The site on phosphopantetheine adenylyltransferase from Staphylococcus aureus posed a problem of mixed chemistry. Its helices, strands and loops put acidic and basic side chains close to methionine, tyrosine and valine, so an antibody had to accommodate charges, hydrogen-bonding groups and greasy patches within one footprint. All structures and outcomes here came from computational prediction, and real binding may differ.

Target sequence: MEHTIAVIPGSFDPITYGHLDIIERSTDRFDEIHVCVLKNSKKEGTFSLEERMDLIEQSVKHLPNVKVHQFSGLLVDYCEQVGAKTIIRGLRAVSDFEYELRLTSMNKKLNNEIETLYMNV

Starting antibody Fv: VH: EVQLVESGGSVVQPGRALRLSCAASGITLSKNEMYWVRQAPGKGLEWLGYIFNLSDRAYYADSVKGRFTISRDNSKNTLYLQMNSLRIEDTAVYYCAKAGPPKSRESGTLDVWGQGTTVTVSS VL: QSVLTQPRSVSGSPGQSVTISCTGTSSYLGKGARLSWYQQHPGKAPKFMIYDVSKRASGVPDRFSGSKSGNTASLIISGLQAEDEADYYCSSGHGSNEIVFGGGTQLTVL

This is the structural model for those sequences.
Amino acid sequence: MEHTIAVIPGSFDPITYGHLDIIERSTDRFDEIHVCVLKNSKKEGTFSLEERMDLIEQSVKHLPNVKVHQFSGLLVDYCEQVGAKTIIRGLRAVSDFEYELRLTSMNKKLNNEIETLYMNV
Amino acid sequence: EVQLVESGGSVVQPGRALRLSCAASGITLSKNEMYWVRQAPGKGLEWLGYIFNLSDRAYYADSVKGRFTISRDNSKNTLYLQMNSLRIEDTAVYYCAKAGPPKSRESGTLDVWGQGTTVTVSS
Amino acid sequence: QSVLTQPRSVSGSPGQSVTISCTGTSSYLGKGARLSWYQQHPGKAPKFMIYDVSKRASGVPDRFSGSKSGNTASLIISGLQAEDEADYYCSSGHGSNEIVFGGGTQLTVL
């Protein structure tokens, strides 16, 4: 059986129960989950990158198939490098839909082997 | 084909520092997750930490966090363990190990090990 | 004390079967956990034997098998041979990128 990997990207500034809900609901659907913090965001955060990483790590310690990493550059390149074929994002509000659709379409054009799944928050 | 050779083990006094090396052949370190594991005399295996192949971020066991540093030099295909503030309980054989291939169910396992290098901390 | 509990020692006679257990909490052995087993002869480095609970590493004889039920994993060695006398360690991942080893089991072949 193929080893299935999904990536859950975000700023996680900080991780919330909404984020954790998506992470936990994903653990049964994939062999491995990468929770990935965007390293070079132009948006200044409330917490430093190391603080955000630590909070995520503490929040997911109970999940044996979750790894916590950081990335820079294109998300689809990270996915290719680690062998992930699925990106999982939360969709909370209708106002986010057009942005998310554009992002998903761009990622699909960059690498058509990678799919984005949206979960209701 | 894949070989890992540790070196740098010696006898040192408490409080001193020591750097261990793990020379790799048959693989490219920057494409593999690498681990350090130690074994005190007569004791079991203890995971010390690892370095993720897509970054310089390393992860450490609580027992060594703050005292040990894992790094690599991709141009020399060599993994390092810098050990500071050594204690008598750090006496052990130190192994480097390679994770199983990414994109497989062997990932997260330690599929290739070096032969180990011995560190003895005594006054 | 390891968070993965193994018996200190087990023994068996040539040709018999032995089972080595590995028990932990759901954080280490629950759903989604991928458990592995390592063999170590005296003075040697550990050897990778079993991954993903039950799959044999390349070159490992089929008399070695693995299973998991609930929060207990088992390494089963059938047709026991003198060369199987060694220490055996289970290992599992833990969230936040950590791994752990069991305390180890000394197998004696009598």
């Amino acid at each position: 059986m193929e080893h299935t990997i999904a990536v859950i990207p975000g700023s996680f500034d900080p991780i919330t129960y909404g984020h954790l809900d998506i992470i936990e609901r994903s653990t049964d659907r994939f062999d491995e989950i990468h929770v990935c913090v965007l390293k070079n965001s132009k948006k200044e955060g409330t917490f430093s990158l190391e603080e955000r990483m630590d909070l995520i790590e503490q929040s997911v310690k109970h999940l044996p198939n979750v790894k916590v990493h950081q990335f820079s550059g294109l998300l689809v390149d990270y996915c290719e490098q680690v062998g992930a074929k699925t990106i999982i994002r939360g969709l909370r509000a209708v106002s986010d839909f057009e942005y998310e659709l554009r992002l998903t379409s761009m990622n699909k054009k960059l690498n058509n082997e990678i799919e984005t799944l949206y979960m209701n928050v | 084909e894949v070989q890992l050779v540790e070196s740098g083990g010696s006898v040192v006094q408490p409080g001193r520092a020591l750097r261990l090396s793990c020379a790799a052949s048959g693989i490219t370190l920057s494409k593999n997750e690498m681990y350090w594991v130690r074994q005190a005399p007569g004791k079991g295996l203890e995971w010390l930490g690892y370095i993720f192949n897509l970054s310089d971020r390393a992860y450490y066991a609580d027992s060594v966090k703050g005292r040990f540093t894992i790094s690599r030099d991709n141009s020399k295909n060599t993994l390092y363990l810098q050990m500071n503030s050594l204690r008598i309980e750090d006496t052990a054989v130190y192994y480097c190990a390679k994770a199983g291939p990414p994109k497989s169910r062997e990932s997260g396992t330690l599929d290739v090990w070096g032969q180990g290098t011995t560190v003895t901390v005594s006054s | 004390q390891s968070v993965l509990t193994q018996p200190r020692s087990v023994s068996g006679s040539p040709g018999q079967s032995v089972t080595i257990s590995c028990t932990g909490t759901s954080s280490y052995l629950g759903k989604g956990a991928r458990l592995s087993w390592y063999q170590q002869h005296p003075g040697k480095a550990p050897k990778f034997m079993i991954y993903d609970v039950s799959k044999r590493a390349s070159g490992v004889p089929d008399r070695f098998s693995g299973s998991k039920s609930g929060n207990t994993a088992s390494l089963i060695i059938s047709g026991l041979q003198a060369e199987d006398e060694a220490d055996y360690y289970c290992s599992s991942g833990h969230g936040s990128n950590e791994i752990v080893f069991g305390g180890g089991t000394q197998l004696t072949v009598l």

Numbering is sequential along each chain. Antibody residues carry VH or VL, and residues without a prefix belong to the target. Each variant was compared with its parent, the best design up to that point.

In the starting model, CDR-H2 lay across M53, H69, Y78 and Q81, while CDR-H3 reached H3, D31 and V82. On the light chain, CDR-L1 lay near P64, and CDR-L3 ran beside K61 and the strand carrying K67 and V68.

Mutating VH N to F at position 53 and VH R to Y at position 57 produced tighter predicted binding. Both sit in CDR-H2. The asparagine had made no consistent contact, whereas the phenylalanine rested against V82. The arginine had formed salt bridges with E50 and E57 and touched M53; the tyrosine gave up the salt bridges, kept M53 and added Q70. Exposed ion pairs compete with water, so covering nonpolar surface may have been the better trade, although neither mutation could be credited separately. This variant became the parent.

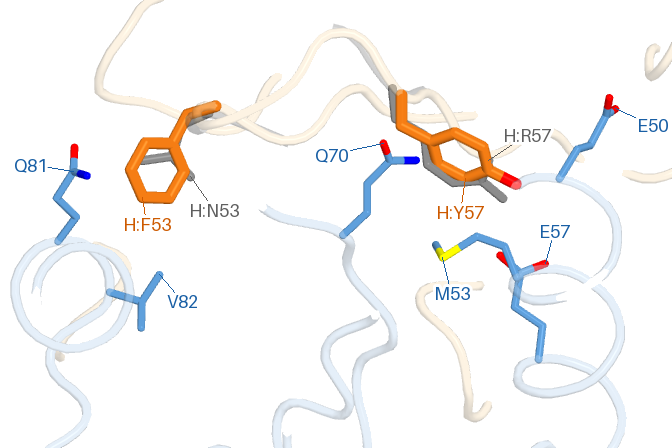
VH R to Y at position 57 and VH N to F at position 53 near E50, M53, E57, Q70 and V82, with old side chains gray, new ones orange and target residues blue. Throughout, dashed lines are the polar contacts of just the one model drawn; only those that persist from model to model count as bonds in the text.

Here VH F to N at position 52 with VL K to N at position 31 lowered predicted binding sharply. In the parent, VH F52 in CDR-H2 lay against H69 and Y78, and VL K31 in CDR-L1 paired with D28. Asparagine offers neither an aromatic face nor a charge. The model could not place this variant reliably, so there were no new contacts to interpret, and it was dropped.

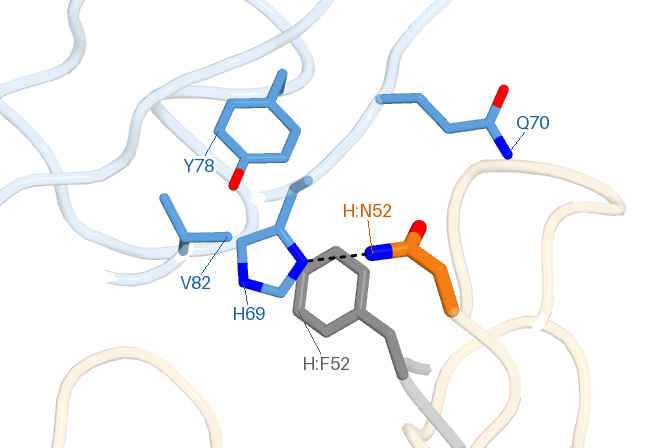
VH F to N at position 52, shown with H69, Q70, Y78 and V82.

With VH F to G at position 52 and VL G to S at position 30, binding dropped, per the model. Glycine lost the ring's contacts with H69 and Y78, and serine lost a faint CDR-L1 contact with P64. VH Y59 also came away from H69, suggesting that VH F52 helped support it, and the VL K31 salt bridge disappeared. New contacts from VH S55 to Q70 and VH K65 to D54 evidently did not compensate, and the parent stayed.

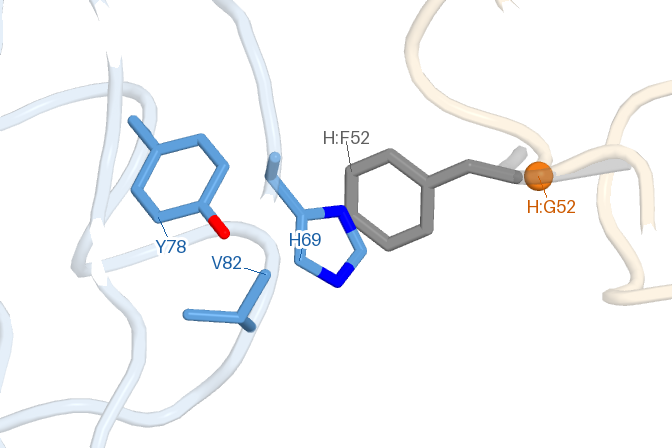
VH F to G at position 52, shown with H69, Y78 and V82.

Next came VH S to D at position 55, and the result was a tighter predicted binder than the parent. This CDR-H2 serine had only grazed Q70, while aspartate formed a hydrogen bond with it. A carboxylate reaches slightly farther and is a good acceptor for a glutamine amide, which plausibly explained the gain. The improvement came despite loss of the salt bridge between VL K31 and D28. The mutation was carried forward.

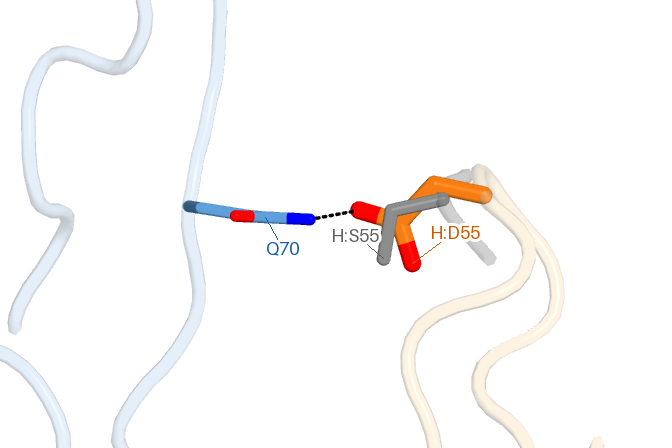
VH S to D at position 55, shown with Q70.

The pairing of VH R to L at position 105 and VL H to F at position 94 was classed as affinity-reducing by the model. VH R105 in CDR-H3 had leaned on H3 and formed a salt bridge with D31, but leucine only brushed H3. VL H94 in CDR-L3 had touched K61 and hydrogen bonded to its backbone; phenylalanine lay against E32, N65 and K67 instead. VL R34 lost contact with H3 too. Both mutations exchanged polar interactions for hydrocarbon in polar surroundings, a likely cost, and neither was kept.

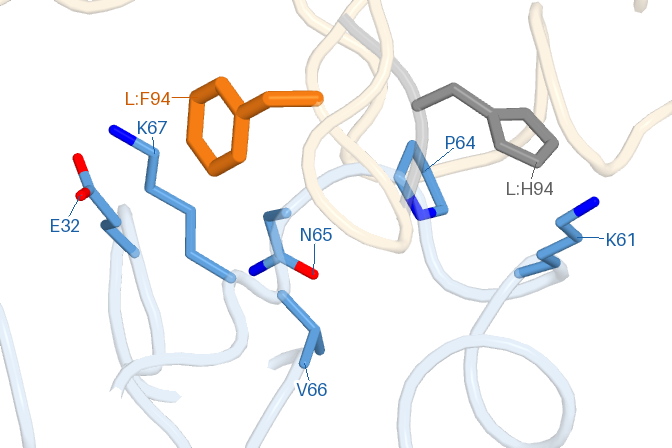
VL H to F at position 94, shown with E32, K61, N65 and K67.

When the same VH R to L at position 105 was combined with VL N to F at position 97, predicted affinity was far lower than the parent's. VL N97 in CDR-L3 had sat against K67 and V68 and hydrogen bonded to the V68 backbone. A phenyl ring cannot make that bond, just as leucine cannot pair with D31. No trustworthy pose emerged, leaving the structural explanation uncertain, and the variant was discarded.

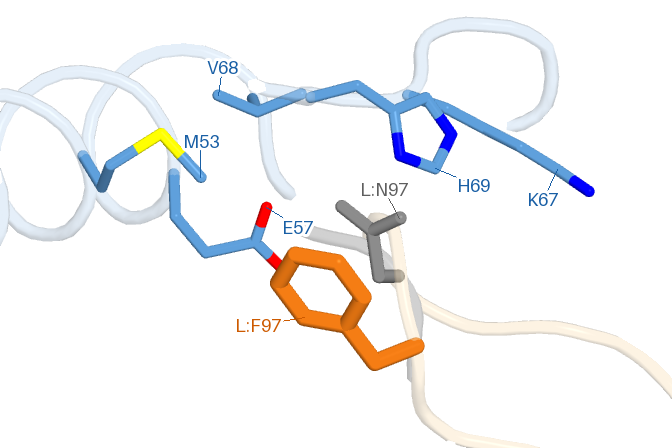
VL N to F at position 97, shown with E57, K67, V68 and H69.

Changing VL H to Q at position 94 and VL N to K at position 97 produced much looser binding in the model. Glutamine still touched K61 but lacked the backbone hydrogen bond, and lysine left V68 to lie against E57. Between them, VL G95 lost its backbone hydrogen bond with L63, and VL S96 lost E57. Both replacements were polar, so CDR-L3 apparently needed a particular geometry as well as polarity. The parent was unchanged.

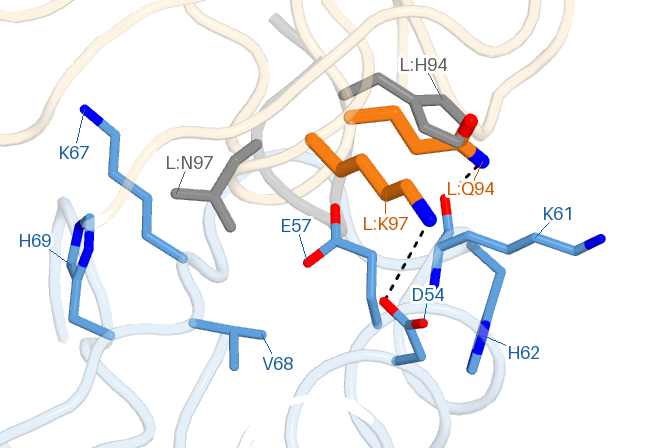
VL N to K at position 97 and VL H to Q at position 94, shown with E57, K61, K67 and V68.

Here a single mutation, VH L to K at position 54, lowered computed binding greatly. Lysine contacted Y78 and Q81 just as this CDR-H2 leucine had. Elsewhere, VH F53 gained Q81 and VL G95 lost its bond to L63. These contacts did not explain so large a drop, though partly burying a charge with no acidic partner might have. Lysine was not retained.

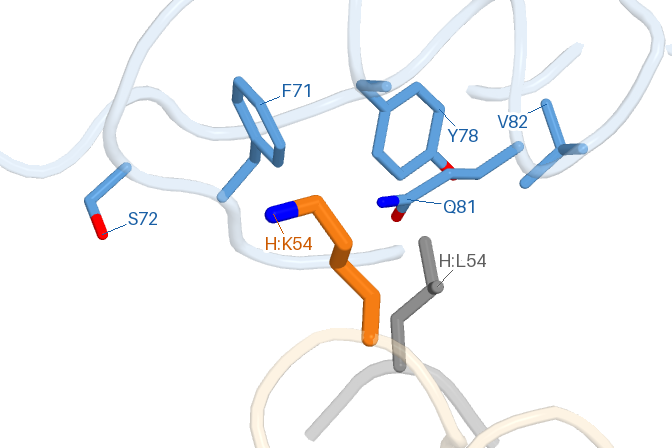
VH L to K at position 54, shown with Y78, Q81 and V82.

With VH Y to L at position 59 and VL G to M at position 95, binding fell steeply, per the model. VH Y59 in CDR-H2 had contacted M53, E57 and H69 and hydrogen bonded to both H69 and the V68 backbone. Leucine kept only E57. Methionine merely skimmed P64, without the backbone bond that glycine had made to L63. VL R34 lost H3 and VL N97 loosened against V68, while VH D55 settled closer on Q70. The lost hydrogen bonds probably mattered, and the pair was set aside.

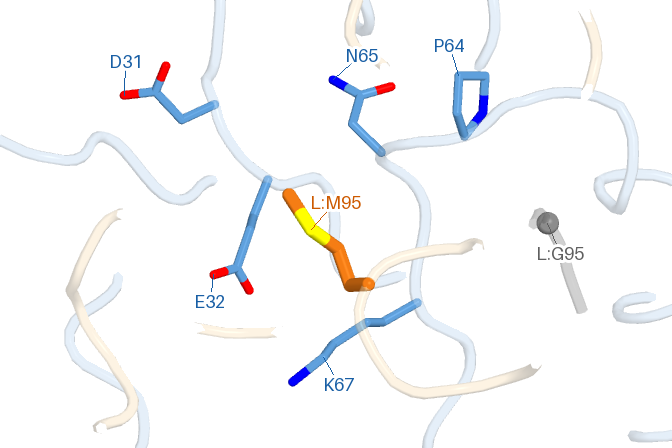
VL G to M at position 95 near E32, P64, N65 and K67, with the old binder superimposed on the new pose.

VH Y to S at position 57 was evaluated alone and gave a looser predicted binder than the parent. Tyrosine had covered M53 and Q70, whereas serine lost M53 and scarcely reached Q70. No other contact changes were noted, which supported the idea that the ring earned its place by covering the methionine. Tyrosine stayed.

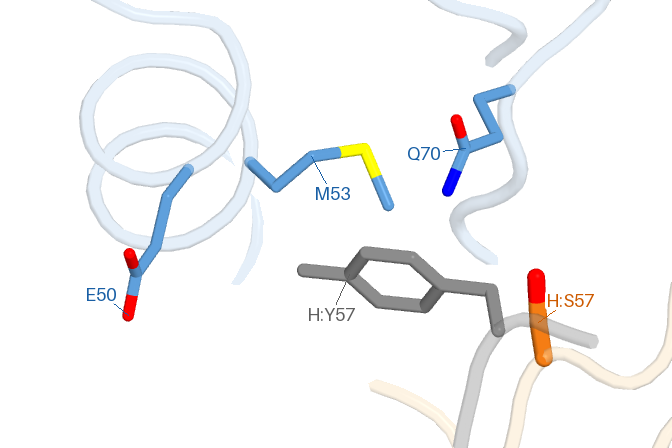
VH Y to S at position 57, shown with E50, M53 and Q70.

The mutation VL S to N at position 26 was classed as roughly affinity-neutral in the prediction. Both side chains made only glancing contact with P64. This CDR-L1 position lay at the rim, where one small polar residue presumably served as well as another. The parent was retained.

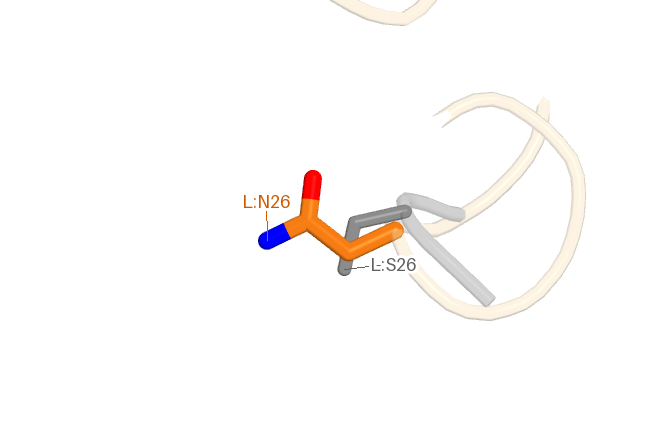
VL S to N at position 26, with no target residue close enough to be drawn.

For VH Y to T at position 59, predicted affinity was lower than the parent's. Threonine only grazed E57 and, despite having a hydroxyl, made no hydrogen bond to H69 or V68, presumably for lack of reach. VH Y57 gained a hydrogen bond to E57, VL K31 regained D28, and VL G95 switched its backbone partner from L63 to K61. Those adjustments did not make up the loss, so this variant isolated the value of VH Y59, which stayed.

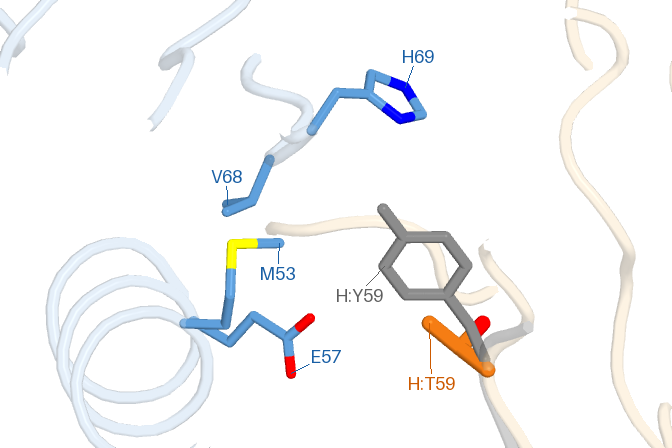
VH Y to T at position 59, shown with M53, E57, V68 and H69.

Mutating VH F to V at position 52 and VH F to Y at position 53 produced much looser predicted binding. Valine hardly reached H69, and the tyrosine hydrogen bonded to the Q81 backbone in place of the earlier contact with V82. As with glycine at VH position 52, VH Y59 lost its hold on H69. That recurrence suggested the two rings worked together, although the change at VH position 53 may also have hurt. Neither was kept.

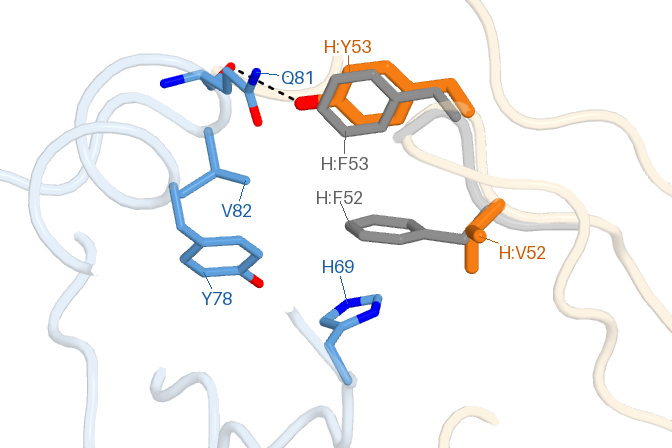
VH F to Y at position 53 and VH F to V at position 52, shown with H69, Y78, Q81 and V82.

Here VH F to I at position 52 with VL N to Q at position 97 lowered modelled binding severely. Isoleucine preserved hydrophobicity but lacked the flat face that had met H69. Glutamine preserved the amide that had bonded to V68 but extended it by a methylene. Shape may therefore have mattered at either site, but the model found no dependable pose to show which. The variant was dropped.

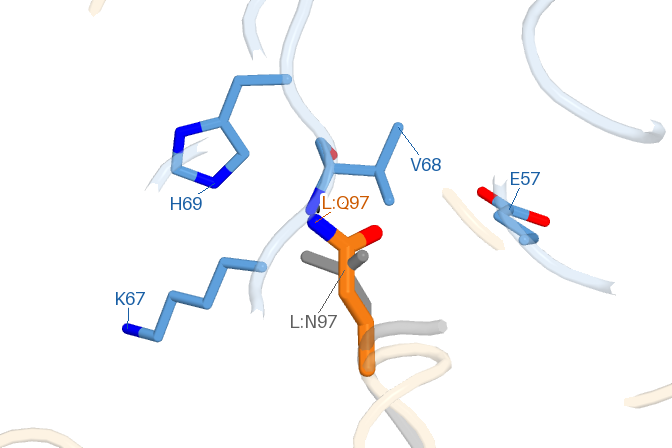
VL N to Q at position 97, shown with E57, K67, V68 and H69.

With VH Y to K at position 50 and VL G to D at position 32, binding dropped, per the model. The CDR-H2 tyrosine had lightly touched H69, and its replacement put a positive charge near K67. The CDR-L1 glycine had brushed P64 and N65; aspartate contacted N65 but brought a negative charge near D28. VL R34 also lost H3. Repulsion at either site was a reasonable explanation, and the parent stood.

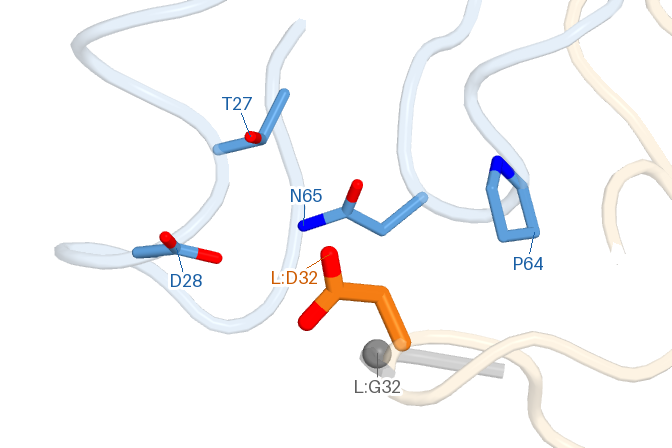
VL G to D at position 32, shown with T27, D28, P64 and N65.

VH N to Y at position 32 and VH L to V at position 54 were evaluated together and gave a tighter predicted binder than the parent. Neither residue at VH position 32, in CDR-H1, made consistent contact with the target. Valine touched Y78 and Q81 as leucine had, and unlike lysine it kept the position nonpolar. The contacts did not explain the gain, which could have come from either mutation. Both were carried forward.

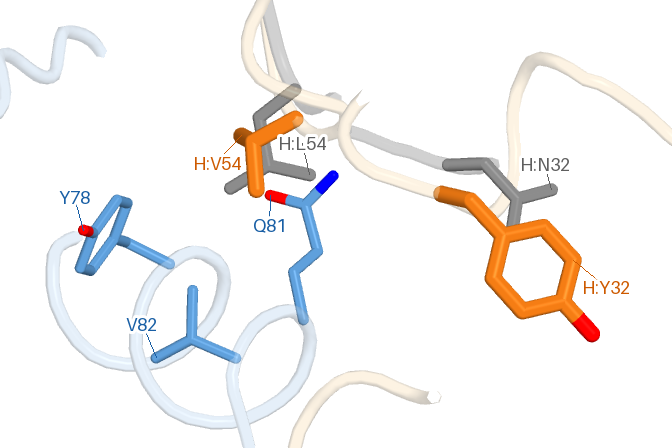
VH L to V at position 54 and VH N to Y at position 32, shown with Y78, Q81 and V82.

That variant was the best overall, with a confidently modelled interface and much stronger predicted binding than the start. It carried VH Y32, F53, V54, D55 and Y57, with VL unchanged.

Final sequence: VH: EVQLVESGGSVVQPGRALRLSCAASGITLSKYEMYWVRQAPGKGLEWLGYIFFVDDYAYYADSVKGRFTISRDNSKNTLYLQMNSLRIEDTAVYYCAKAGPPKSRESGTLDVWGQGTTVTVSS VL: QSVLTQPRSVSGSPGQSVTISCTGTSSYLGKGARLSWYQQHPGKAPKFMIYDVSKRASGVPDRFSGSKSGNTASLIISGLQAEDEADYYCSSGHGSNEIVFGGGTQLTVL

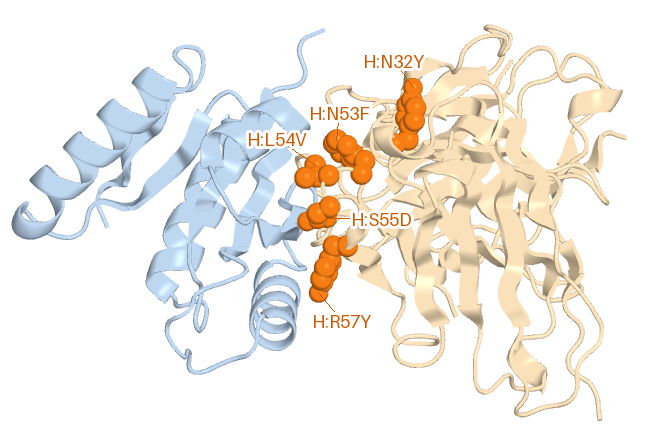
The whole final complex, with the target pale blue, the binder pale orange and side chains that differ from the start as orange spheres.

Taken together, the predictions favored an aromatic-rich CDR-H2. The clearest preferences, from single mutations, were tyrosine at VH 59 to hydrogen bond with H69 and the V68 backbone, tyrosine at VH 57 to cover M53, and aspartate at VH 55 for Q70. They also favored a nonpolar residue at VH 54 against Y78 and Q81. Phenylalanine at VH 52 against H69, phenylalanine at VH 53 against V82, arginine at VH 105 for D31, and asparagine at VL 97 for the V68 backbone were supported only by paired mutations. VH K103 against V82 and VL R34 paired with E32 contributed contacts but were never varied.

The predictions disfavored shrinking the aromatics at VH 52, 57 and 59, putting lysine at VH 54, disturbing the CDR-L3 hydrogen bonds to the target backbone, and placing like charges beside K67 or D28. Salt bridges to E50, E57 and D28 appeared dispensable, since the favored design did without them.